Target, an SGNH domain-containing protein from Caenorhabditis tropicalis: MKNSMDGSKLQAQRQNLISQIDELVEERNSHLSRIDEFSEAKVFDLHWFSLNGALKFVRKIQKAMENSSKRFSQRQEVTLITGWNNRIPWNTSIKTTLLDIYGDAIRVAENNPGRLIWSFEKKWTYADHLF

Starting design, a 90-residue minibinder: MKIKSLEIDEEENSLILKLVEGDLEVLYKVYMPSGYYYYSAELRDKDGNILDETSPKYYYPEDEEFDPDEIIVKMAEDVAEIMDKVKSKS

Structure prediction before any mutation:
């Protein structure tokens, strides 16, 4: 009885800490690249997130990029760091889940198995054909 | 428990987390330089004296049990264990 109450308290402490860390990792990522800046290549580091935190952040990136796709001058790419080094190939839950969810739009970088390349196509308009 | 600071050193591929609970500080360090990681935690008083610490633990990517995405969960478990030791002192 006391053990189950103590276990519930410890689990609540863990969830609260995980949430706080995910928020701080997200804030750090906003200083690495700006989601709303389209003139620069974007790099985000996901490997300090929890799986849930990483997925929430990636959905924010997706929405920002989709909302701006008509303003792209060309196809845009976002680099997502999911591994620790490129000498030892391994899969993580973040890497595996992103490849599963985002299909052909995300690929593993050719020379770095710890990096994913996420492509966003420019949305063409009638005006684009005239210029 | 509150997070006082989180620092990420990209050259060292390390994370340093400082947490506070009253007059006590927990310093938690995760270091992942080249295809493995280790972590350790230190409990310190307000003057910076180390009151207790965990032994470093090492994990390698070829280990089936290793999941880098669970570093946060393992960190939370170690912090809770240290705080439980603090409770037994009072």
């Amino acid at each position: 009885m006391k053990n189950s109450m103590d276990g519930s308290k410890l689990q609540a402490q863990r969830q609260n800490l995980i949430s706080q860390i995910d928020e701080l990792v997200e804030e750090r990522n906003s200083h690495l690249s700006r989601i709303d800046e389209f003139s620069e290549a974007k790099v985000f580091d996901l490997h300090w997130f929890s799986l849930n935190g990483a997925l929430k952040f990636v959905r924010k990136i997706q929405k920002a990029m989709e909302n701006s796709s008509k303003r792209f001058s060309q196809r845009q790419e976002v680099t997502l760091i999911t591994g620790w080094n490129n000498r030892i190939p391994w899969n993580t839950s973040i890497k595996t889940t992103l490849l599963d969810i985002y299909g052909d739009a995300i690929r593993v970088a050719e020379n770095n198995p710890g990096r994913l390349i996420w492509s966003f196509e420019k949305k063409w308009t009638y005006a684009d054909h005239l210029f | 428990m509150k997070i006082k600071s989180l620092e990420i050193d990209e050259e060292e591929n390390s994370l340093i987390l400082k947490l506070v609970e009253g007059d006590l500080e927990v310093l938690y360090k995760v270091y992942m330089p080249s295809g493995y990681y280790y972590y350790s935690a230190e409990l310190r008083d307000k003057d910076g004296n180390i009151l207790d610490e965990t032994s470093p633990k090492y994990y390698y990517p070829e280990d089936e049990e290793f999941d880098p995405d669970e570093i946060i969960v393992k960190m939370a478990e170690d912090v809770a264990e240290i705080m439980d030791k603090v409770k037994s002192k009072s």

The site on the target combined a helical face with nearby loops. The face presented hydrophobic Leu17, Ile18, Ile21 and Leu24 between Arg14 and Arg28, while the loops supplied His47, Trp48, Trp84 and Trp90. The starting binder covered these with its strands, loops and helix, and formed salt bridges to both arginines. All structures and binding outcomes here were computed, and none has been measured.

A script chose the mutations, applying each set to the template, meaning the best design so far.

## Mutant 1

With L17I, M32K and A76I introduced, the binder's predicted affinity for the target fell. In the template, Leu17 touched the target's Ile21, Met32 lay against its Trp48 and Trp84, and Ala76 met its Arg14 and Leu17. The mutant could not be placed reliably, so the fate of these contacts was unknown. The starting design remained the template.

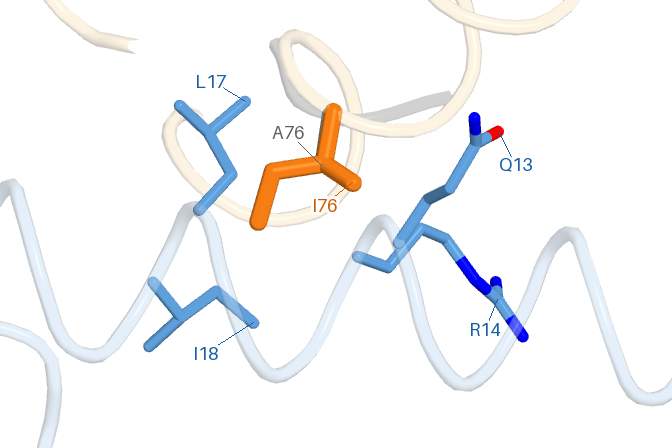
A76I laid onto the template's pose near target Gln13, Arg14, Leu17 and Ile18, with the old side chain gray, the new one orange and target residues blue. Dashes in these pictures mark polar contacts in a single prediction; the description keeps to bonds found in a majority of the models.

## Mutant 2

Upon L6T, L15I, Y37V and P68L, the complex was predicted to form far less readily. Binder Leu6 had covered target Leu24, Leu15 had met target Trp48, and Tyr37 and Pro68 had both rested on target Trp84. Threonine and valine offer less nonpolar surface than the residues they replaced, which may have mattered, but no dependable pose emerged. The mutations were dropped.

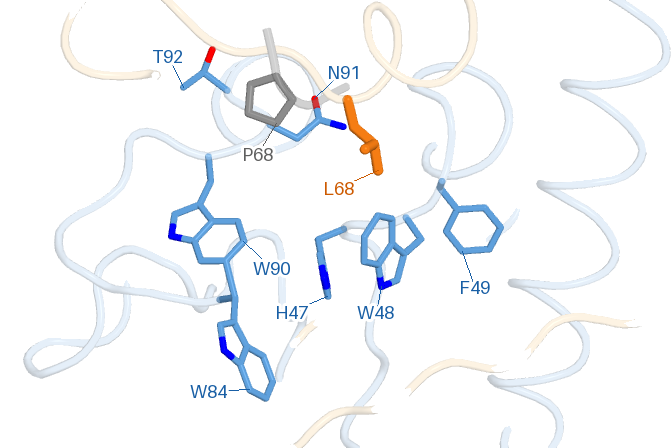
P68L with target His47, Trp48, Phe49, Trp84, Trp90, Asn91 and Thr92.

## Mutant 3

When I3N, F66E and E77P were put into the binder, predicted affinity fell sharply. Binder Ile3 had nestled among target Leu17, Gln20, Ile21 and Leu24, Phe66 had touched target Trp84 and Trp90, and Glu77 had paired with target Arg14. Polar groups on hydrophobic patches and a proline in the helix were all plausible liabilities, though the pose was too uncertain to tell. The template stayed.

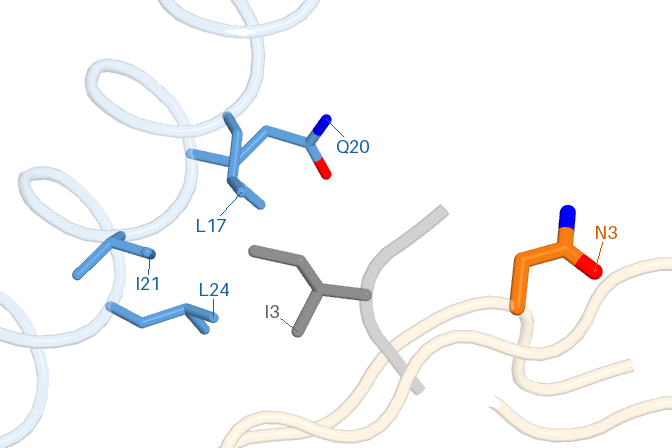
I3N laid onto the template's pose, with target Leu17, Gln20, Ile21 and Leu24.

## Mutant 4

With M32K and P68L introduced, predicted affinity fell. Binder Met32 and Pro68 had both touched target Trp84, so changing them together may have disturbed the fit around that ring. No reliable pose was available to check this, and the pair was set aside.

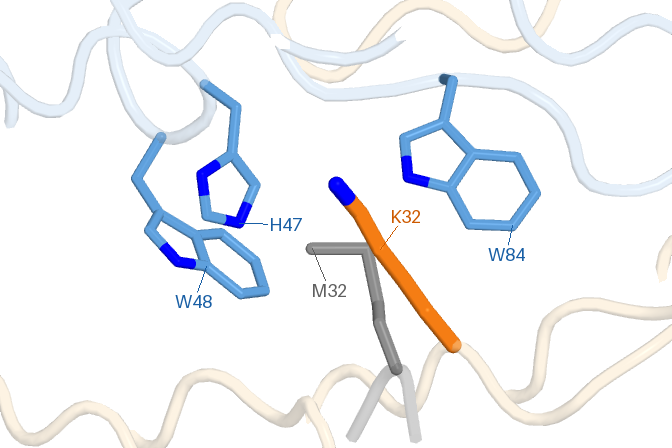
M32K with target His47, Trp48 and Trp84.

## Mutant 5

Upon I8E, P68E and E77N, the modelled complex formed less readily. Binder Ile8 had lain against target Arg28 and Trp48, and Pro68 against target Trp84 and Thr92. Carboxylates are costly to bury beside aromatic rings, and asparagine could not reproduce the salt bridge from binder Glu77 to target Arg14. These explanations remained guesses without a trustworthy pose, and the template was retained.

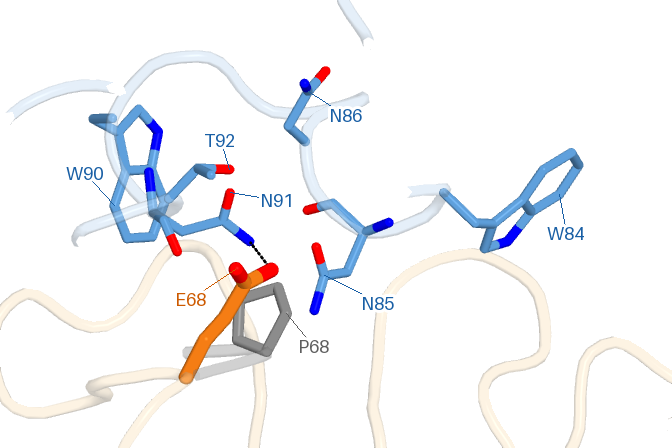
P68E with target Trp84, Asn85, Asn86, Trp90, Asn91 and Thr92.

## Mutant 6

When I3T, G35M, P61W and V79W were put into the binder, predicted affinity dropped steeply. Threonine made position 3 more polar where it had met the target's helical face. The other mutations added bulk where binder Gly35 had grazed target Asn85 and Ile88, Pro61 had met target Trp90, and Val79 had met target Leu17. Crowding was possible, but the mutant's placement was unresolved. It was discarded.

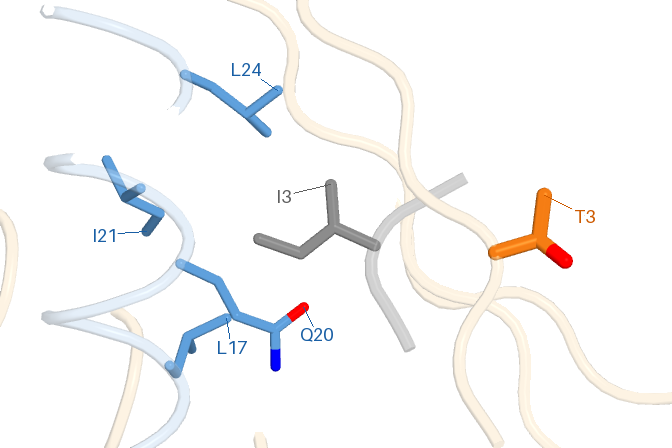
I3T laid onto the template's pose, with target Leu17, Gln20, Ile21 and Leu24.

## Mutant 7

With L17F and Y37L introduced, the expected affinity fell. One mutation added an aromatic ring where the binder met target Ile21, and the other removed one where it met target Trp84. Both kept a hydrophobic side chain, suggesting that shape mattered too, although no clear pose supported this. The template was unchanged.

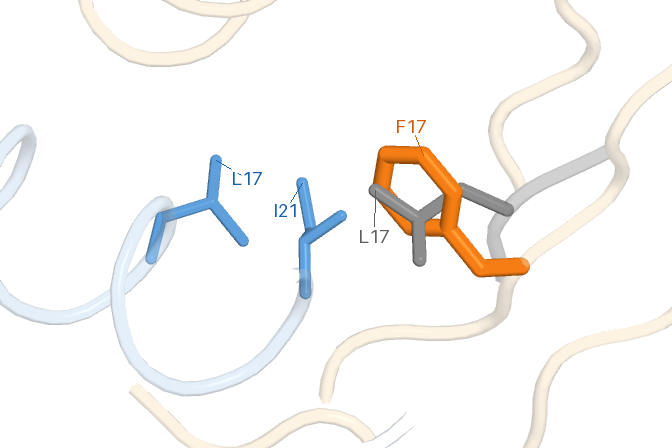
L17F with target Leu17 and Ile21.

## Mutant 8

Upon E10R, L19I, G35A and I71V, the complex was predicted to form about as readily. Binder position 10 swapped its salt bridge with target Arg28 for one with target Asp45, so either charge found a partner. The other mutated residues made little or no contact. The backbone of binder Met1 gained hydrogen bonds to target Asn16 and Gln20, while binder Asn13 lost its bond to target His47. These exchanges may have balanced out, and none was carried forward.

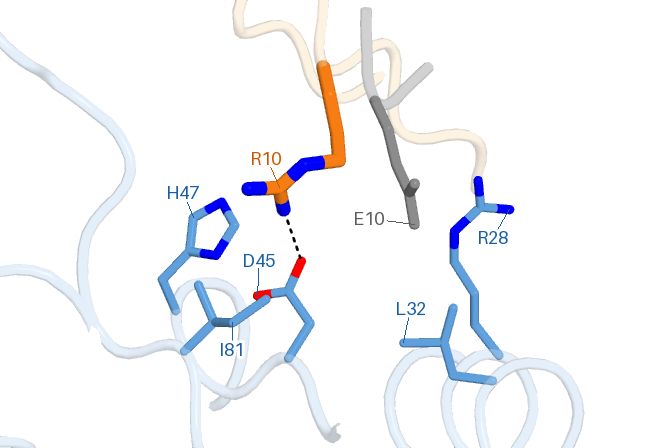
E10R with target Arg28, Leu32, Asp45, His47 and Ile81.

## Mutant 9

When I3V, P33K, L43A and A76I were put into the binder, predicted affinity rose. The pose shifted, and binder Ile76 reached target Leu10 and Gln13 as well as the Arg14 and Leu17 that alanine had touched. Binder Val3 gave up target Leu17 and Ile21, kept Gln20 and Leu24, and hydrogen-bonded to Gln20 through its backbone. Lys33 only brushed the target, Ala43 made no lasting contact, and binder Asn13 lost its bond to target His47.

Wider coverage of the helical face may have helped, but A76I had also been in mutant 1, so its value could depend on the accompanying mutations. This mutant became the template.

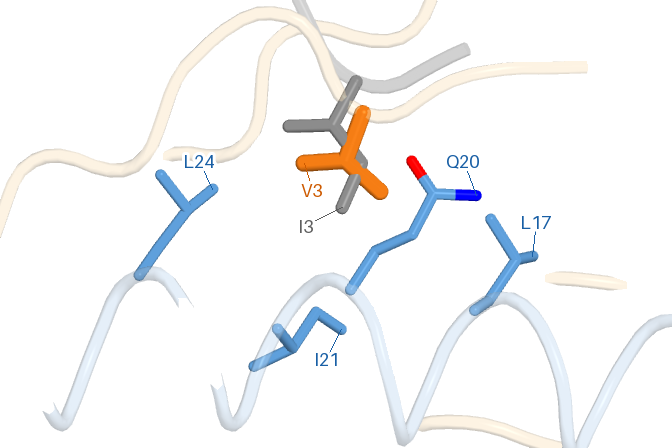
I3V with target Leu17, Gln20, Ile21 and Leu24.

## Mutant 10

With S5W, N13K and E65Y introduced, predicted affinity fell a long way. Binder Ser5 had skimmed target Leu24, Asn13 had rested on target Trp84, and Glu65 had no persistent partner. Larger side chains at the rim may have obstructed docking, but no credible pose was obtained. Mutant 9 remained the template.

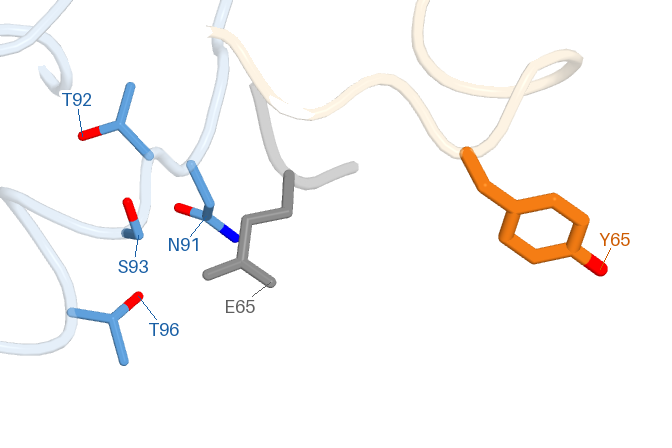
E65Y laid onto the template's pose, with target Asn91, Thr92, Ser93 and Thr96.

## Mutant 11

Upon L15M and S34P, the complex was predicted to form more readily. Binder Met15 touched target Trp48 as leucine had. Pro34 settled against target Trp84 and Arg87, where serine had made no stable contact, and binder Asn13 regained its hydrogen bond to target His47. Proline stiffens loops and sits well on aromatic rings, a plausible benefit that could not be separated from the methionine's. Both mutations were carried forward.

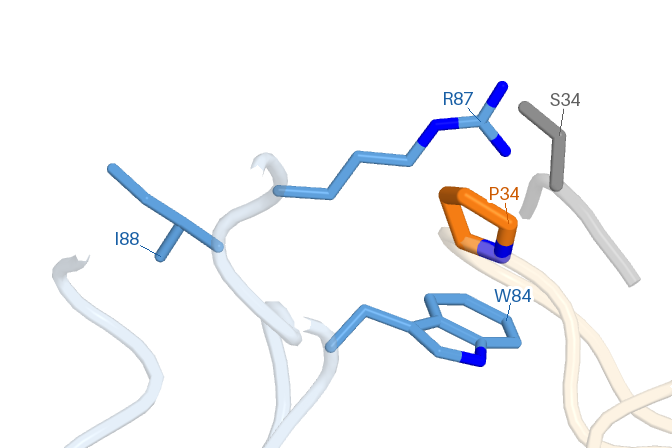
S34P with target Trp84, Arg87 and Ile88.

## Mutant 12

When L6I, D63G and P68L were put into the binder, predicted affinity rose. Binder Ile6 kept target Leu24 and added Val25, while Val3 regained target Ile21, perhaps improving the hydrophobic fit. The backbone of binder Glu10 bonded to target Trp84, and Met32 lost touch with target His47. Gly63, like the aspartate, stayed clear of the target.

Binder position 68 by now faced target Ser50, with either proline or leucine. That change of surroundings may explain why P68L was accommodated here after appearing in mutants 2 and 4. This mutant became the template.

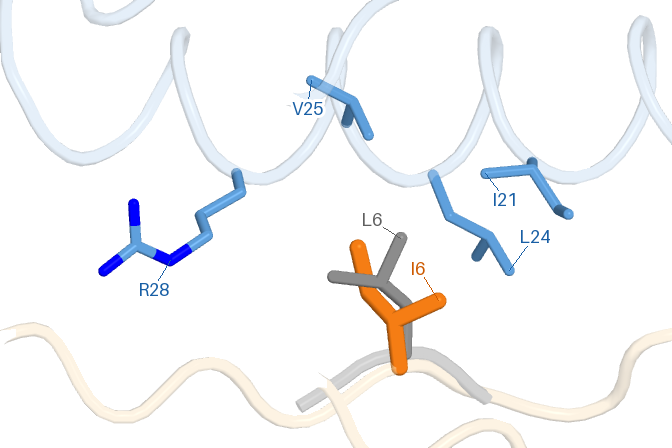
L6I with target Ile21, Leu24, Val25 and Arg28.

## Mutant 13

With K2E, L17V and V73I introduced, predicted affinity held roughly steady. Binder position 2 only grazed target Gln20 with either charge, and Val17 preserved the contact with target Ile21. Binder Ile73 leaned more fully on target Arg14 than valine had, without an evident net gain. Mutant 12 stayed the template.

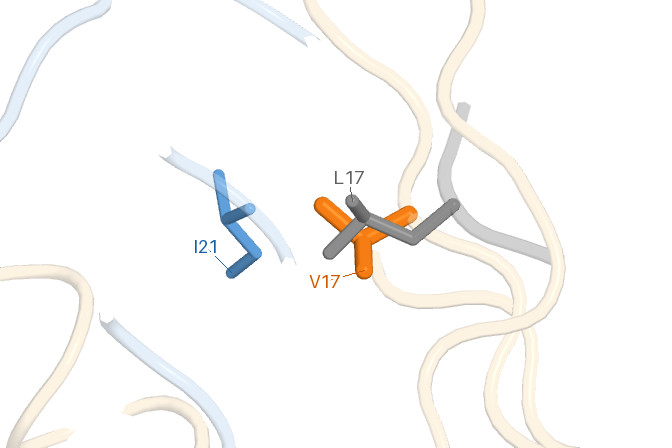
L17V with target Ile21.

## Mutant 14

Upon K33G, E64D and D69E, the modelled complex formed about as readily. The longer binder Glu69 rested on target Ile18 and Ser50, which aspartate had only brushed, and binder Met32 recovered target His47. Binder positions 33 and 64 were marginal, just reaching target Trp90 and Asn91. The added contacts brought no clear benefit, and the mutations were not kept.

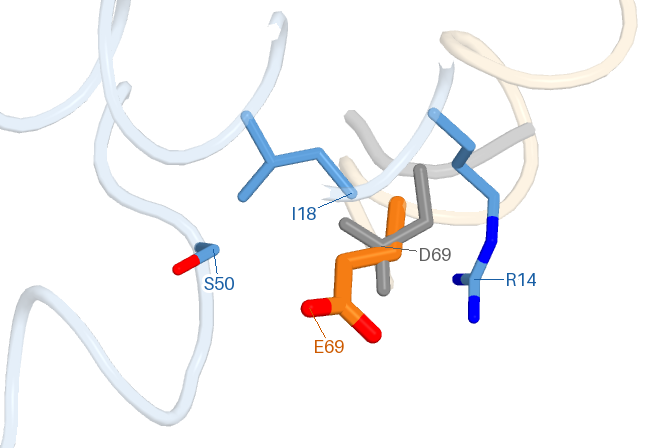
D69E with target Arg14, Ile18 and Ser50.

## Mutant 15

When L17I, M32K and E77K were put into the binder, predicted affinity rose. Binder Lys32 retained methionine's contact with target Trp48, added His47 and hydrogen-bonded to the His47 backbone. Lysine can suit such a spot by laying its carbon chain along a ring while its amine reaches a carbonyl.

Binder Ile17 kept target Ile21, and position 77, already free of its original salt bridge, had no steady partner. Elsewhere, binder Leu68 gained target Ile18 and Ile21 and Val30 gained target Trp48, while Val3 lost target Leu24, Ile76 lost target Leu10, and Glu10 lost its bond to target Trp84. L17I and M32K had both been in mutant 1, so the remodelled interface probably mattered. This mutant became the template.

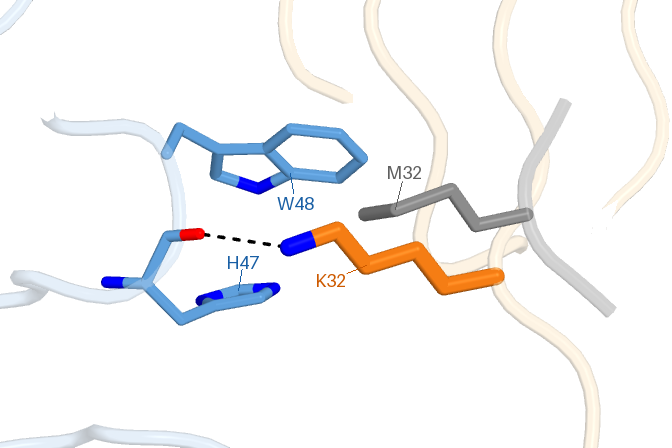
M32K with target His47 and Trp48.

## Mutant 16

With M15L, P34D, E62Q and D69S introduced, predicted affinity fell sharply. Binder Leu15 still met target Trp48 and position 62 remained uninvolved, but Asp34 lost proline's hold on target Trp84. Binder Asp69 had touched target Ser50 and bonded to the Leu51 backbone, whereas Ser69 bonded to target Arg14.

The pose shifted, costing binder Lys32 its hydrogen bond and Ile6 and Ile17 their contacts with target Val25 and Ile21. New contacts, such as binder Ile72 on target Ile21, apparently could not make up for the lost loop anchors. The template stayed.

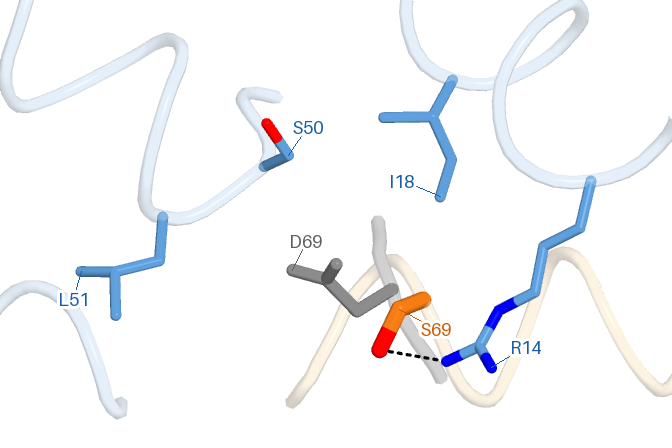
D69S with target Arg14, Ile18, Ser50 and Leu51.

## Mutant 17

Upon I71L and I72V, the complex was predicted to form about as readily. Binder Leu71 left target Trp48, which Phe66 picked up, and Val72 added target Leu17 to Arg14 and Ile18. Binder Leu68 lost target Ile18 and its backbone bond with Phe49, while Asp69 moved from target Ser50 to Ile18. Contacts seemed merely redistributed, and neither mutation was kept.

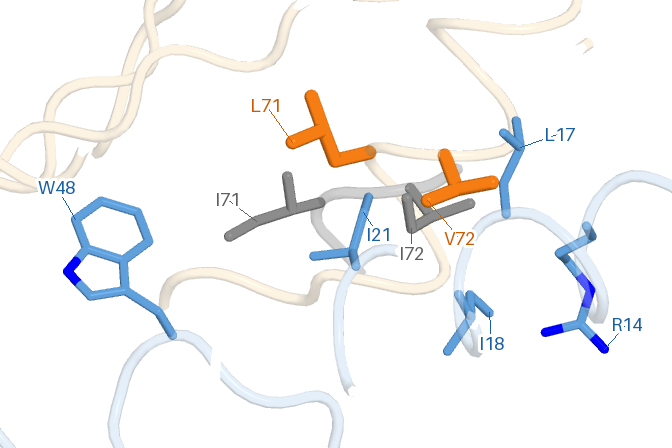
I71L and I72V with target Arg14, Leu17, Ile18, Ile21 and Trp48.

## Final design

Mutant 15 was the best overall, with a confidently modelled interface and far better predicted binding than the start. It carried I3V, L6I, L15M, L17I, M32K, P33K, S34P, L43A, D63G, P68L, A76I and E77K.

Final sequence: MKVKSIEIDEEENSMIIKLVEGDLEVLYKVYKKPGYYYYSAEARDKDGNILDETSPKYYYPEGEEFDLDEIIVKMIKDVAEIMDKVKSKS

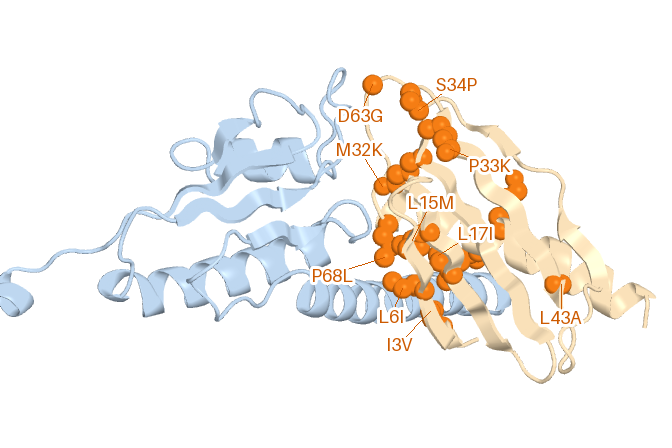
The whole final complex, with the target pale blue, the binder pale orange and side chains that differ from the start as orange spheres.

## What the target wants

The predictions favored aliphatic side chains across the target's helical face: binder Val3, Ile6 and Ile17 over Ile21, Leu24 and Val25, and binder Leu68, Ile72 and Ile76 over Arg14, Leu17, Ile18 and Ile21. Target Trp48 was best served by nonpolar residues at binder positions 8, 15, 30 and 71, and target Trp84 by a proline at 34.

The favored polar anchors were binder Asn13 and Lys32 at target His47, and binder Asp69 at the target's Leu51 backbone. Binder position 10 found a salt bridge with either charge.

The predictions argued against polar residues at binder positions 3, 6 and 8, against giving up Pro34 and Asp69 together, and against large aromatics at 5, 17, 61, 65 or 79. Every mutation was tried in combination, so these preferences were inferred, and several mutations that accompanied predicted losses on the starting design ended up in the best one.